Interviewer: The target is a DUF1508 domain-containing protein from Flavobacteriaceae, and the binder is a nanobody.

Target sequence: MSVFVINKRFDGNYKFVFSNRKGKIIFTSISCKRKSDCQLIIEALQNNYDMFVITKTKTPRGKFFFRVSKGGLVLASSRRYASDYSLQKGIDYANRWIEQSEMLDLPEEDDVFSTPAEDIFTS

Starting binder: QLQLVESGGGLVQAGGSLRLSCTASGSYKYMGWFRQGPGKEREFVAVINSGGDFTYYVDSVKGRFTISRDNAKNTLYLQMNSLKSEDTAVYYCAAFESSRGRTKSYWGKGTRVTVSS

Computed backbone of the complex, before any changes:
Amino acid sequence: MSVFVINKRFDGNYKFVFSNRKGKIIFTSISCKRKSDCQLIIEALQNNYDMFVITKTKTPRGKFFFRVSKGGLVLASSRRYASDYSLQKGIDYANRWIEQSEMLDLPEEDDVFSTPAEDIFTS
Amino acid sequence: QLQLVESGGGLVQAGGSLRLSCTASGSYKYMGWFRQGPGKEREFVAVINSGGDFTYYVDSVKGRFTISRDNAKNTLYLQMNSLKSEDTAVYYCAAFESSRGRTKSYWGKGTRVTVSS
Repeated sequence: MSVFVINKRFDGNYKFVFSNRKGKIIFTSISCKRKSDCQLIIEALQNNYDMFVITKTKTPRGKFFFRVSKGGLVLASSRRYASDYSLQKGIDYANRWIEQSEMLDLPEEDDVFSTPAEDIFTS
Repeated sequence: QLQLVESGGGLVQAGGSLRLSCTASGSYKYMGWFRQGPGKEREFVAVINSGGDFTYYVDSVKGRFTISRDNAKNTLYLQMNSLKSEDTAVYYCAAFESSRGRTKSYWGKGTRVTVSS
């Protein structure tokens, strides 16, 4: 079972990752201003994966990664791989599991939290 | 009414270890740990699914922290090794159901962890 995980970044923007069962990141999205932007991209990946283009890239240092794009816009980049073989296994994993994946929106603050943590640590 | 009770917090030296527990009144699809350090916003730490076959960690704790759960006891654990001063925070247990991008979440009151240098 594979999972998309949406995280809020320290700058208030959102990103998502596509992860295998062990929590190993296959690719990470660009930054999105709203959580809903991440949700829409994930839904498109889950429902219309054939409309996305996977492009392999080799870095100057000899590492490999792939990009996920739609309509000429790069939307996500993979982790770095040491070889084309391991890169292709990462692509094959995404091709096999992305449409059956779950979406996990990590919860944000609720009204049960009150004061900044500094008050908690004053003795 | 969903209740989550954390325990196991305390004072520990840098490089040390601590195990947090969270007892839940029911079973949930996802359970996780969040933390709020001094002067910071609450941040995600780790999450595990009901089967225990999916786990996910924030980068800063990968390789040091291990999330696990015992569904027979409705208990969530966080094993924290190689602790650093940056890990000082109130740690919150959370339980959530996630459906079509909507997340309903429940939170404990937190357990304090202080890592001394």

Where do they meet?

Designer: On a surface of target strands and loops, bordered by helix. It includes hydrophobic V3, V5, M103, L104 and L106, and charged R21, E102 and D105. Numbering runs sequentially along each chain, without an antibody scheme. All structures and binding effects here are computed, not measured in a laboratory.

Interviewer: The starting binder is our reference until a variant improves on it. What does Y to V at position 30 do?

Designer: Predicted binding is much weaker. Binder Y30 hydrogen-bonds to target E102 and rests against L104. The variant cannot be placed reliably, perhaps because valine lacks both the hydroxyl and the reach.

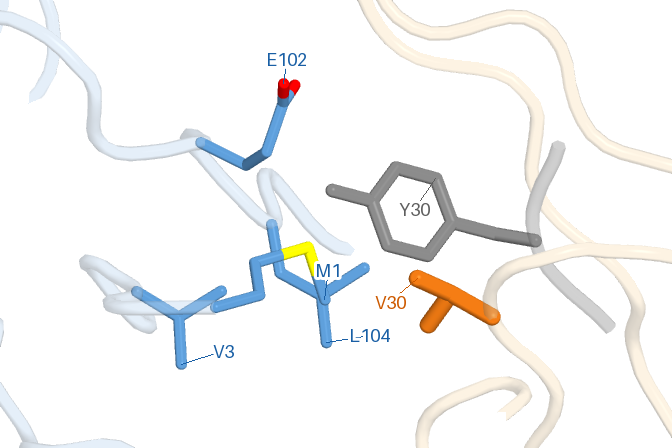
Y to V at position 30 near target E102 and L104, with the old side chain gray, the new one orange and target residues blue. Each close-up shows one of several predicted models, with close polar atoms joined by dashes; the description keeps to bonds found in a majority of the models.

Interviewer: What about F to W at position 54, E to D at 97 and S to Y at 105?

Designer: Together they are predicted to be harmful. Binder W54 and Y105 gain contacts, and position 97 has no steady partner either way. However, the pose shifts, and binder S98 loses target L104 and D105. No single change can be blamed.

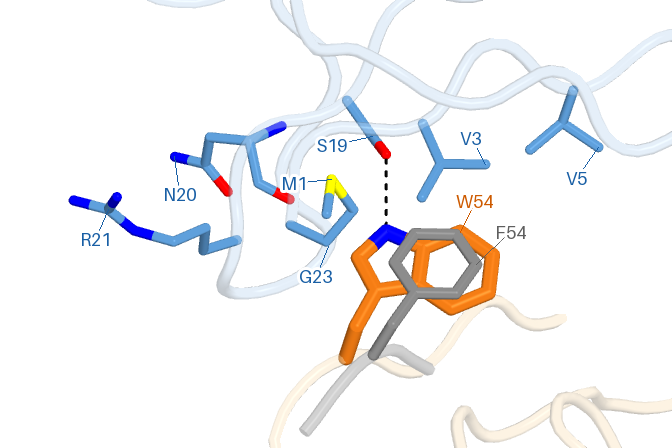
F to W at position 54, near target V3, V5, S19 and R21.

Interviewer: And F to M at position 54, F to Y at 96 and S to H at 98?

Designer: Predicted binding is greatly reduced, with no dependable pose. In the reference, binder F54 lies against target V3 and R21, while binder F96 and S98 both meet target L104. Disturbing both patches may be too much.

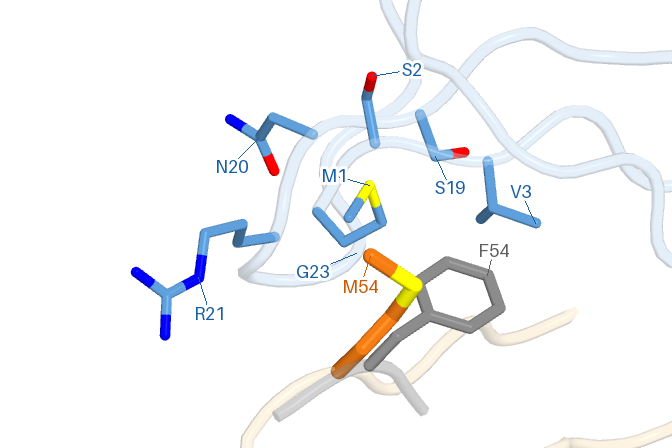
F to M at position 54, near target V3 and R21.

Interviewer: How about F to W at position 54, G to P at 101 and K to P at 104?

Designer: Predicted binding is stronger, and this becomes the reference. The larger W54 keeps target V3 and R21, adds V5, G23 and L104, and hydrogen-bonds to S19 and the N20 backbone. Binder P101 trades glycine's hydrogen bond to target Q39 for packing against Q39, M103 and D105. Binder P104 reaches target P107, whereas lysine had no steady partner. The prolines may also stiffen their loop, but the credit belongs to the set.

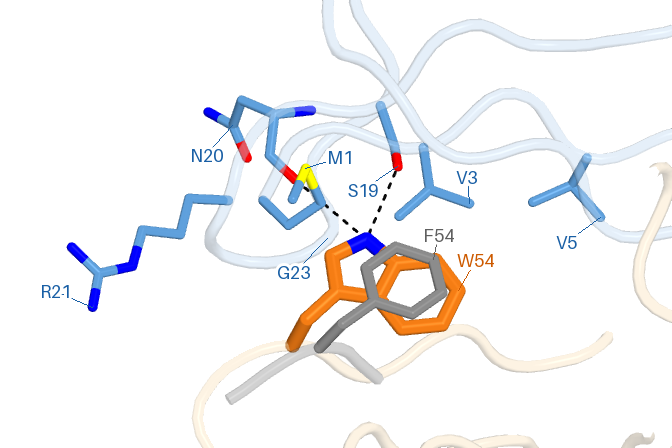
F to W at position 54, near target V3, V5, S19 and N20.

Interviewer: From there, P to R at position 104?

Designer: Predicted binding is essentially unchanged, so the reference stays. Arginine gives up the contact with target P107, and other contacts come and go as the pose shifts. Proline seems dispensable here.

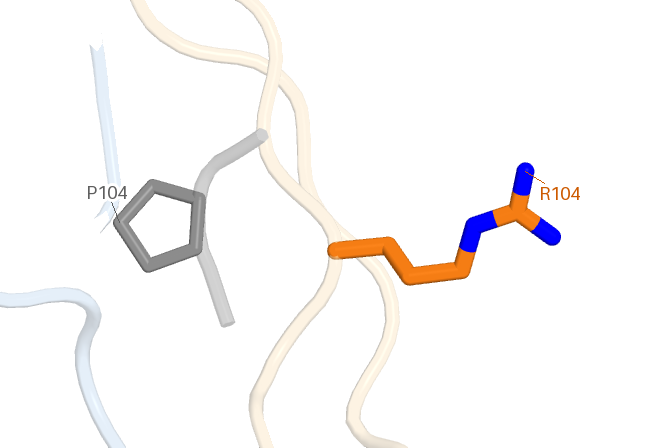
P to R at position 104, with the old binder laid onto the new pose and no target residue close enough to draw.

Interviewer: What happens with D to T at position 53?

Designer: It is predicted to be advantageous, and T53 is carried forward. Aspartate forms a salt bridge with target R21, while threonine only grazes R21 and K22. The pose shifts and binder E41 gains a salt bridge with target K8, so the benefit may come from how the whole binder sits.

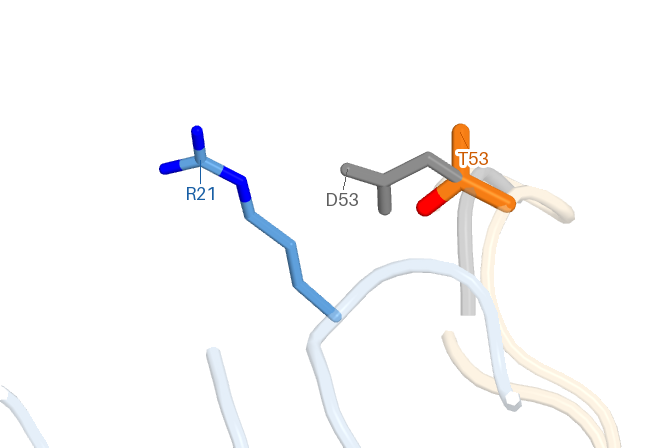
D to T at position 53, beside target R21.

Interviewer: And T to D at position 53, W to F at 54 and R to K at 102?

Designer: They are predicted to destabilize the complex severely. D53 regains its bridge to target R21, but F54 loses target V5, S19 and L104. Binder R102 forms a salt bridge with target E102 and pairs backbone to backbone with M103 and D105; lysine instead meets target D111 and F113. Keeping the charge does not preserve the pairing in this combination.

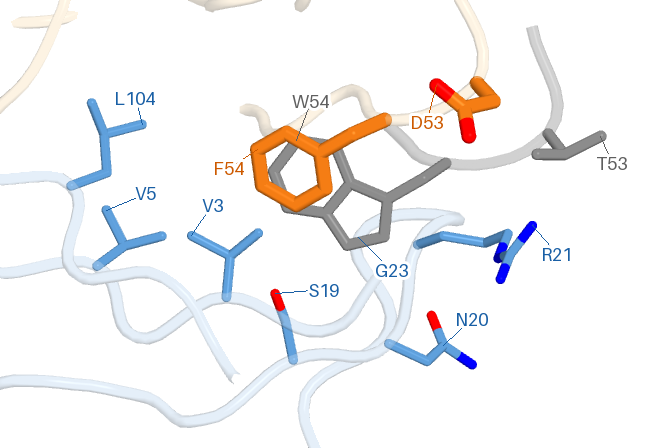
W to F at position 54 and T to D at 53, near target V5, S19, R21 and L104.

Interviewer: What about N to R at position 49?

Designer: It is predicted to be harmless, without benefit, and is not kept. Asparagine has no steady partner, while arginine hydrogen-bonds to the backbone of target M1 and R21. The cost of immobilizing a long side chain may offset those bonds.

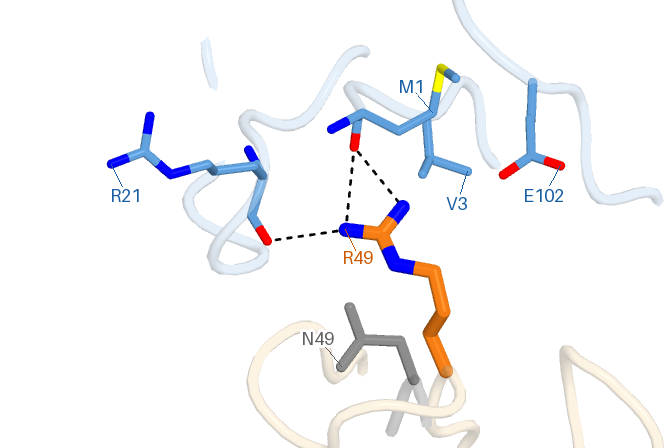
N to R at position 49, near target M1 and R21.

Interviewer: W to F at position 54 with P to G at 101?

Designer: Predicted binding is far weaker, and no reliable arrangement emerges. These reversions shrink the ring that reaches target V5 and S19 and remove the one resting on target M103 and D105. Either loss could contribute.

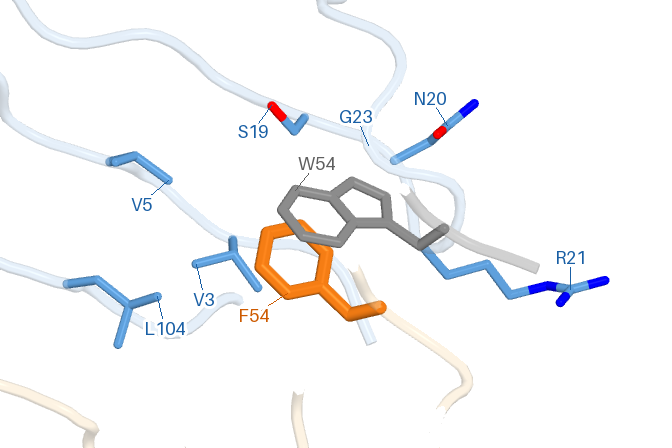
W to F at position 54, near target V3, V5, S19 and L104.

Interviewer: How do T to D at position 53, P to S at 101 and P to E at 104 fare?

Designer: The set is predicted to be very damaging. D53 forms a salt bridge with target K22, but S101 only brushes target E43 and M103, and binder E104 loses proline's light contacts. The pose shifts, separating binder R42 from target E108. A looser, more acidic loop may suit this acidic stretch poorly.

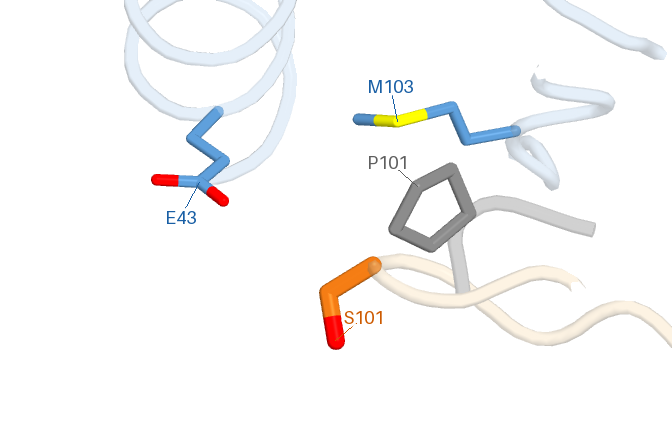
P to S at position 101 near target E43 and M103, with the old binder laid onto the new pose.

Interviewer: And W to Q at position 54, Y to V at 56 and P to Y at 101?

Designer: Predicted binding is sharply reduced, and the binder's placement is uncertain. In the reference, Y56 covers target V5, V17, I25 and L106, adjoining the patch under binder W54. Losing both rings probably uncovers hydrophobic surface, though position 101 may matter too.

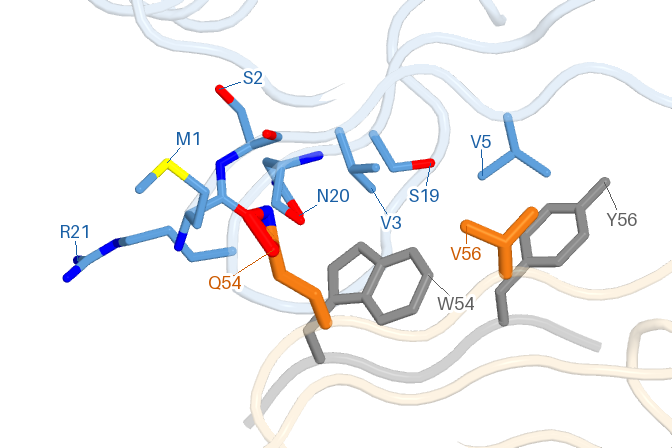
W to Q at position 54 and Y to V at 56, near target V3, V5 and S19.

Interviewer: What about P to G at position 101 and P to K at 104?

Designer: Predicted binding is weaker. G101 loses the packing on target M103 and D105 and only skims Q39, while K104 swaps faint contacts with target D105 and L106 for one with F113. Since arginine was tolerated at binder position 104, the change at 101 is the likelier cause.

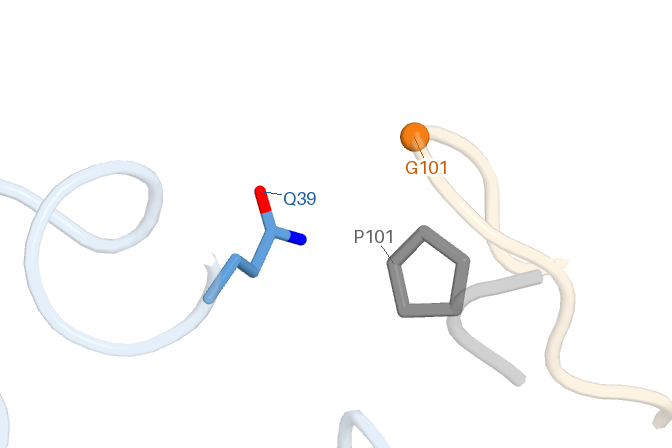
P to G at position 101 near target Q39, with the old binder laid onto the new pose.

Interviewer: And R to Y at position 100 with T to R at 103?

Designer: This pair is predicted to stabilize the complex and becomes the reference. Y100 keeps arginine's hydrogen bond to target Q46 and its contact with M103, and adds packing against Q46. Binder R103 turns a glancing contact with target D105 into packing and a salt bridge, despite the like charge of target K35 nearby. Either change, or both, could supply the gain.

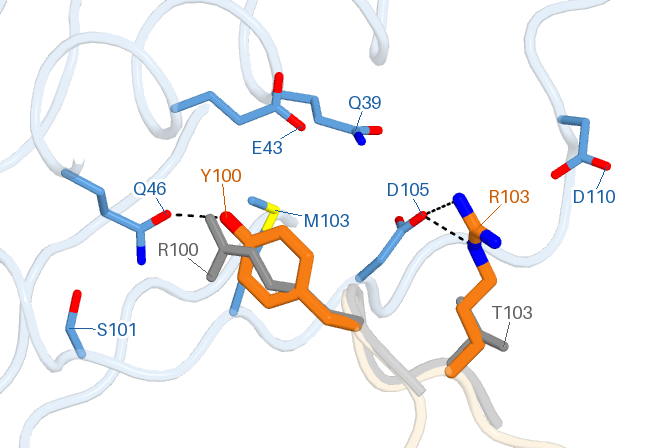
R to Y at position 100 and T to R at 103, near target Q46, M103 and D105.

Interviewer: What does K to N at position 29 do?

Designer: It is predicted to be tolerated, with no gain, so K29 stays. Its salt bridge with target E102 disappears, which may matter little because binder Y30 and R102 also engage that glutamate.

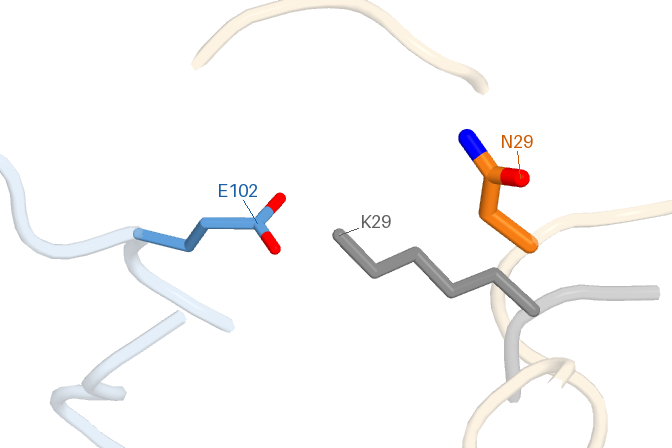
K to N at position 29, beside target E102.

Interviewer: And P to Y at position 101?

Designer: That alone is predicted to be highly damaging. Tyrosine keeps target M103, loses D105, and gains packing and a hydrogen bond with E43. Those contacts hardly explain so large an effect; proline's constraint on the loop backbone may be what counts.

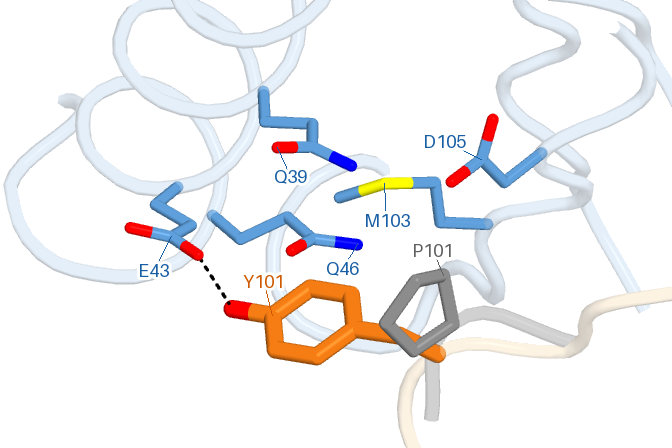
P to Y at position 101, near target E43, M103 and D105.

Interviewer: How about R to E at position 102 and R to T at 103?

Designer: Predicted binding is much weaker, without a trustworthy pose. The arginines form salt bridges with target E102 and D105. Removing their charges and adding an acid plausibly turns attraction into repulsion.

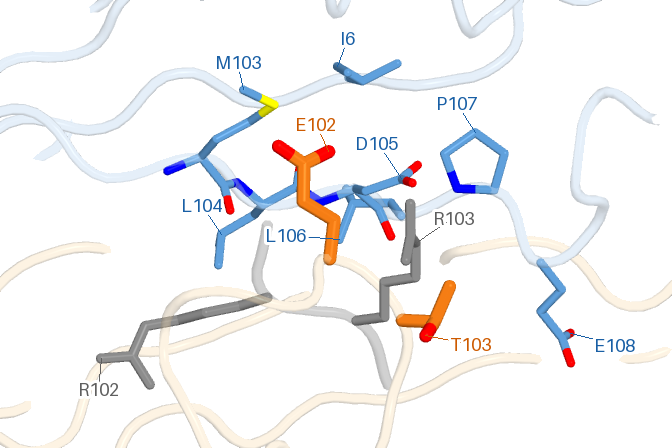
R to E at position 102 and R to T at 103 near target M103, L104 and D105, with the variant laid onto the earlier design's pose.

Interviewer: Y to M at position 56 with Y to W at 100?

Designer: They are predicted to destabilize the complex substantially. M56 keeps target V5 and V17 but loses I25 and L106. W100 meets target E43 and M103 but loses the hydrogen bond to Q46. New contacts elsewhere in the shifted pose apparently fail to compensate.

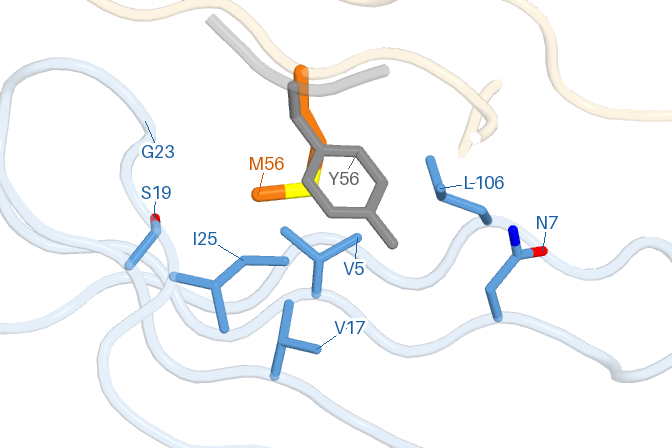
Y to M at position 56, near target V5, V17, I25 and L106.

Interviewer: And T to S at position 55, Y to N at 56 and Y to N at 100?

Designer: The combination is predicted to be very harmful, leaving the pose unresolved. Binder T55 makes only slight contact with target G23, so suspicion falls on the lost tyrosines, whose packing a small, polar asparagine is unlikely to replace.

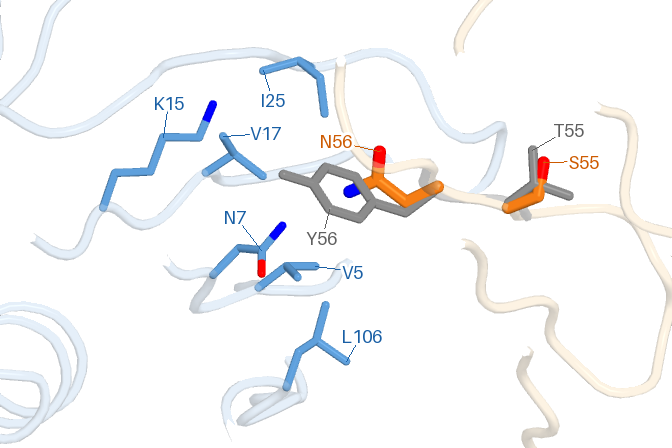
Y to N at position 56 and T to S at 55 near target V5, V17, I25 and L106, with the variant laid onto the earlier design's pose.

Interviewer: Which design comes out best overall?

Designer: The one carrying T53, W54, Y100, P101, R103 and P104. Its predicted binding is far stronger than the starting binder's, and its interface is modelled with confidence.

Its sequence: QLQLVESGGGLVQAGGSLRLSCTASGSYKYMGWFRQGPGKEREFVAVINSGGTWTYYVDSVKGRFTISRDNAKNTLYLQMNSLKSEDTAVYYCAAFESSYPRRPSYWGKGTRVTVSS

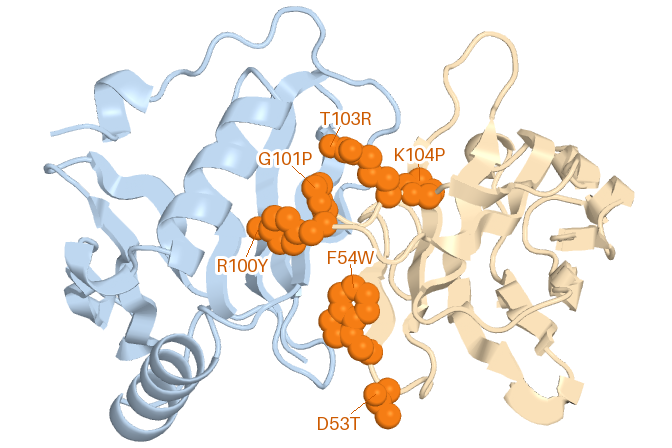
The whole final complex, with the target pale blue, the binder pale orange and side chains that differ from the start as orange spheres.

Interviewer: So what does this target want from a binder?

Designer: The predictions favor large aromatics over its hydrophobic strands: W54 on target V3, V5 and L104, Y56 on target V17, I25 and L106, and Y30 on target E102 and L104. They also favor a constrained, positively charged loop, with P101 against target M103, R102 and R103 facing target E102 and D105, and Y100 reaching target Q46. Neutral threonine is preferred to aspartate at binder position 53. Among these preferences, only those at 30, 53 and 101 rest on single changes.

Binder positions 29, 49 and 104 each tolerate a substitution. The predictions argue against shrinking the aromatics, replacing P101 or putting acids in its loop, and against assuming that an added contact means a better design.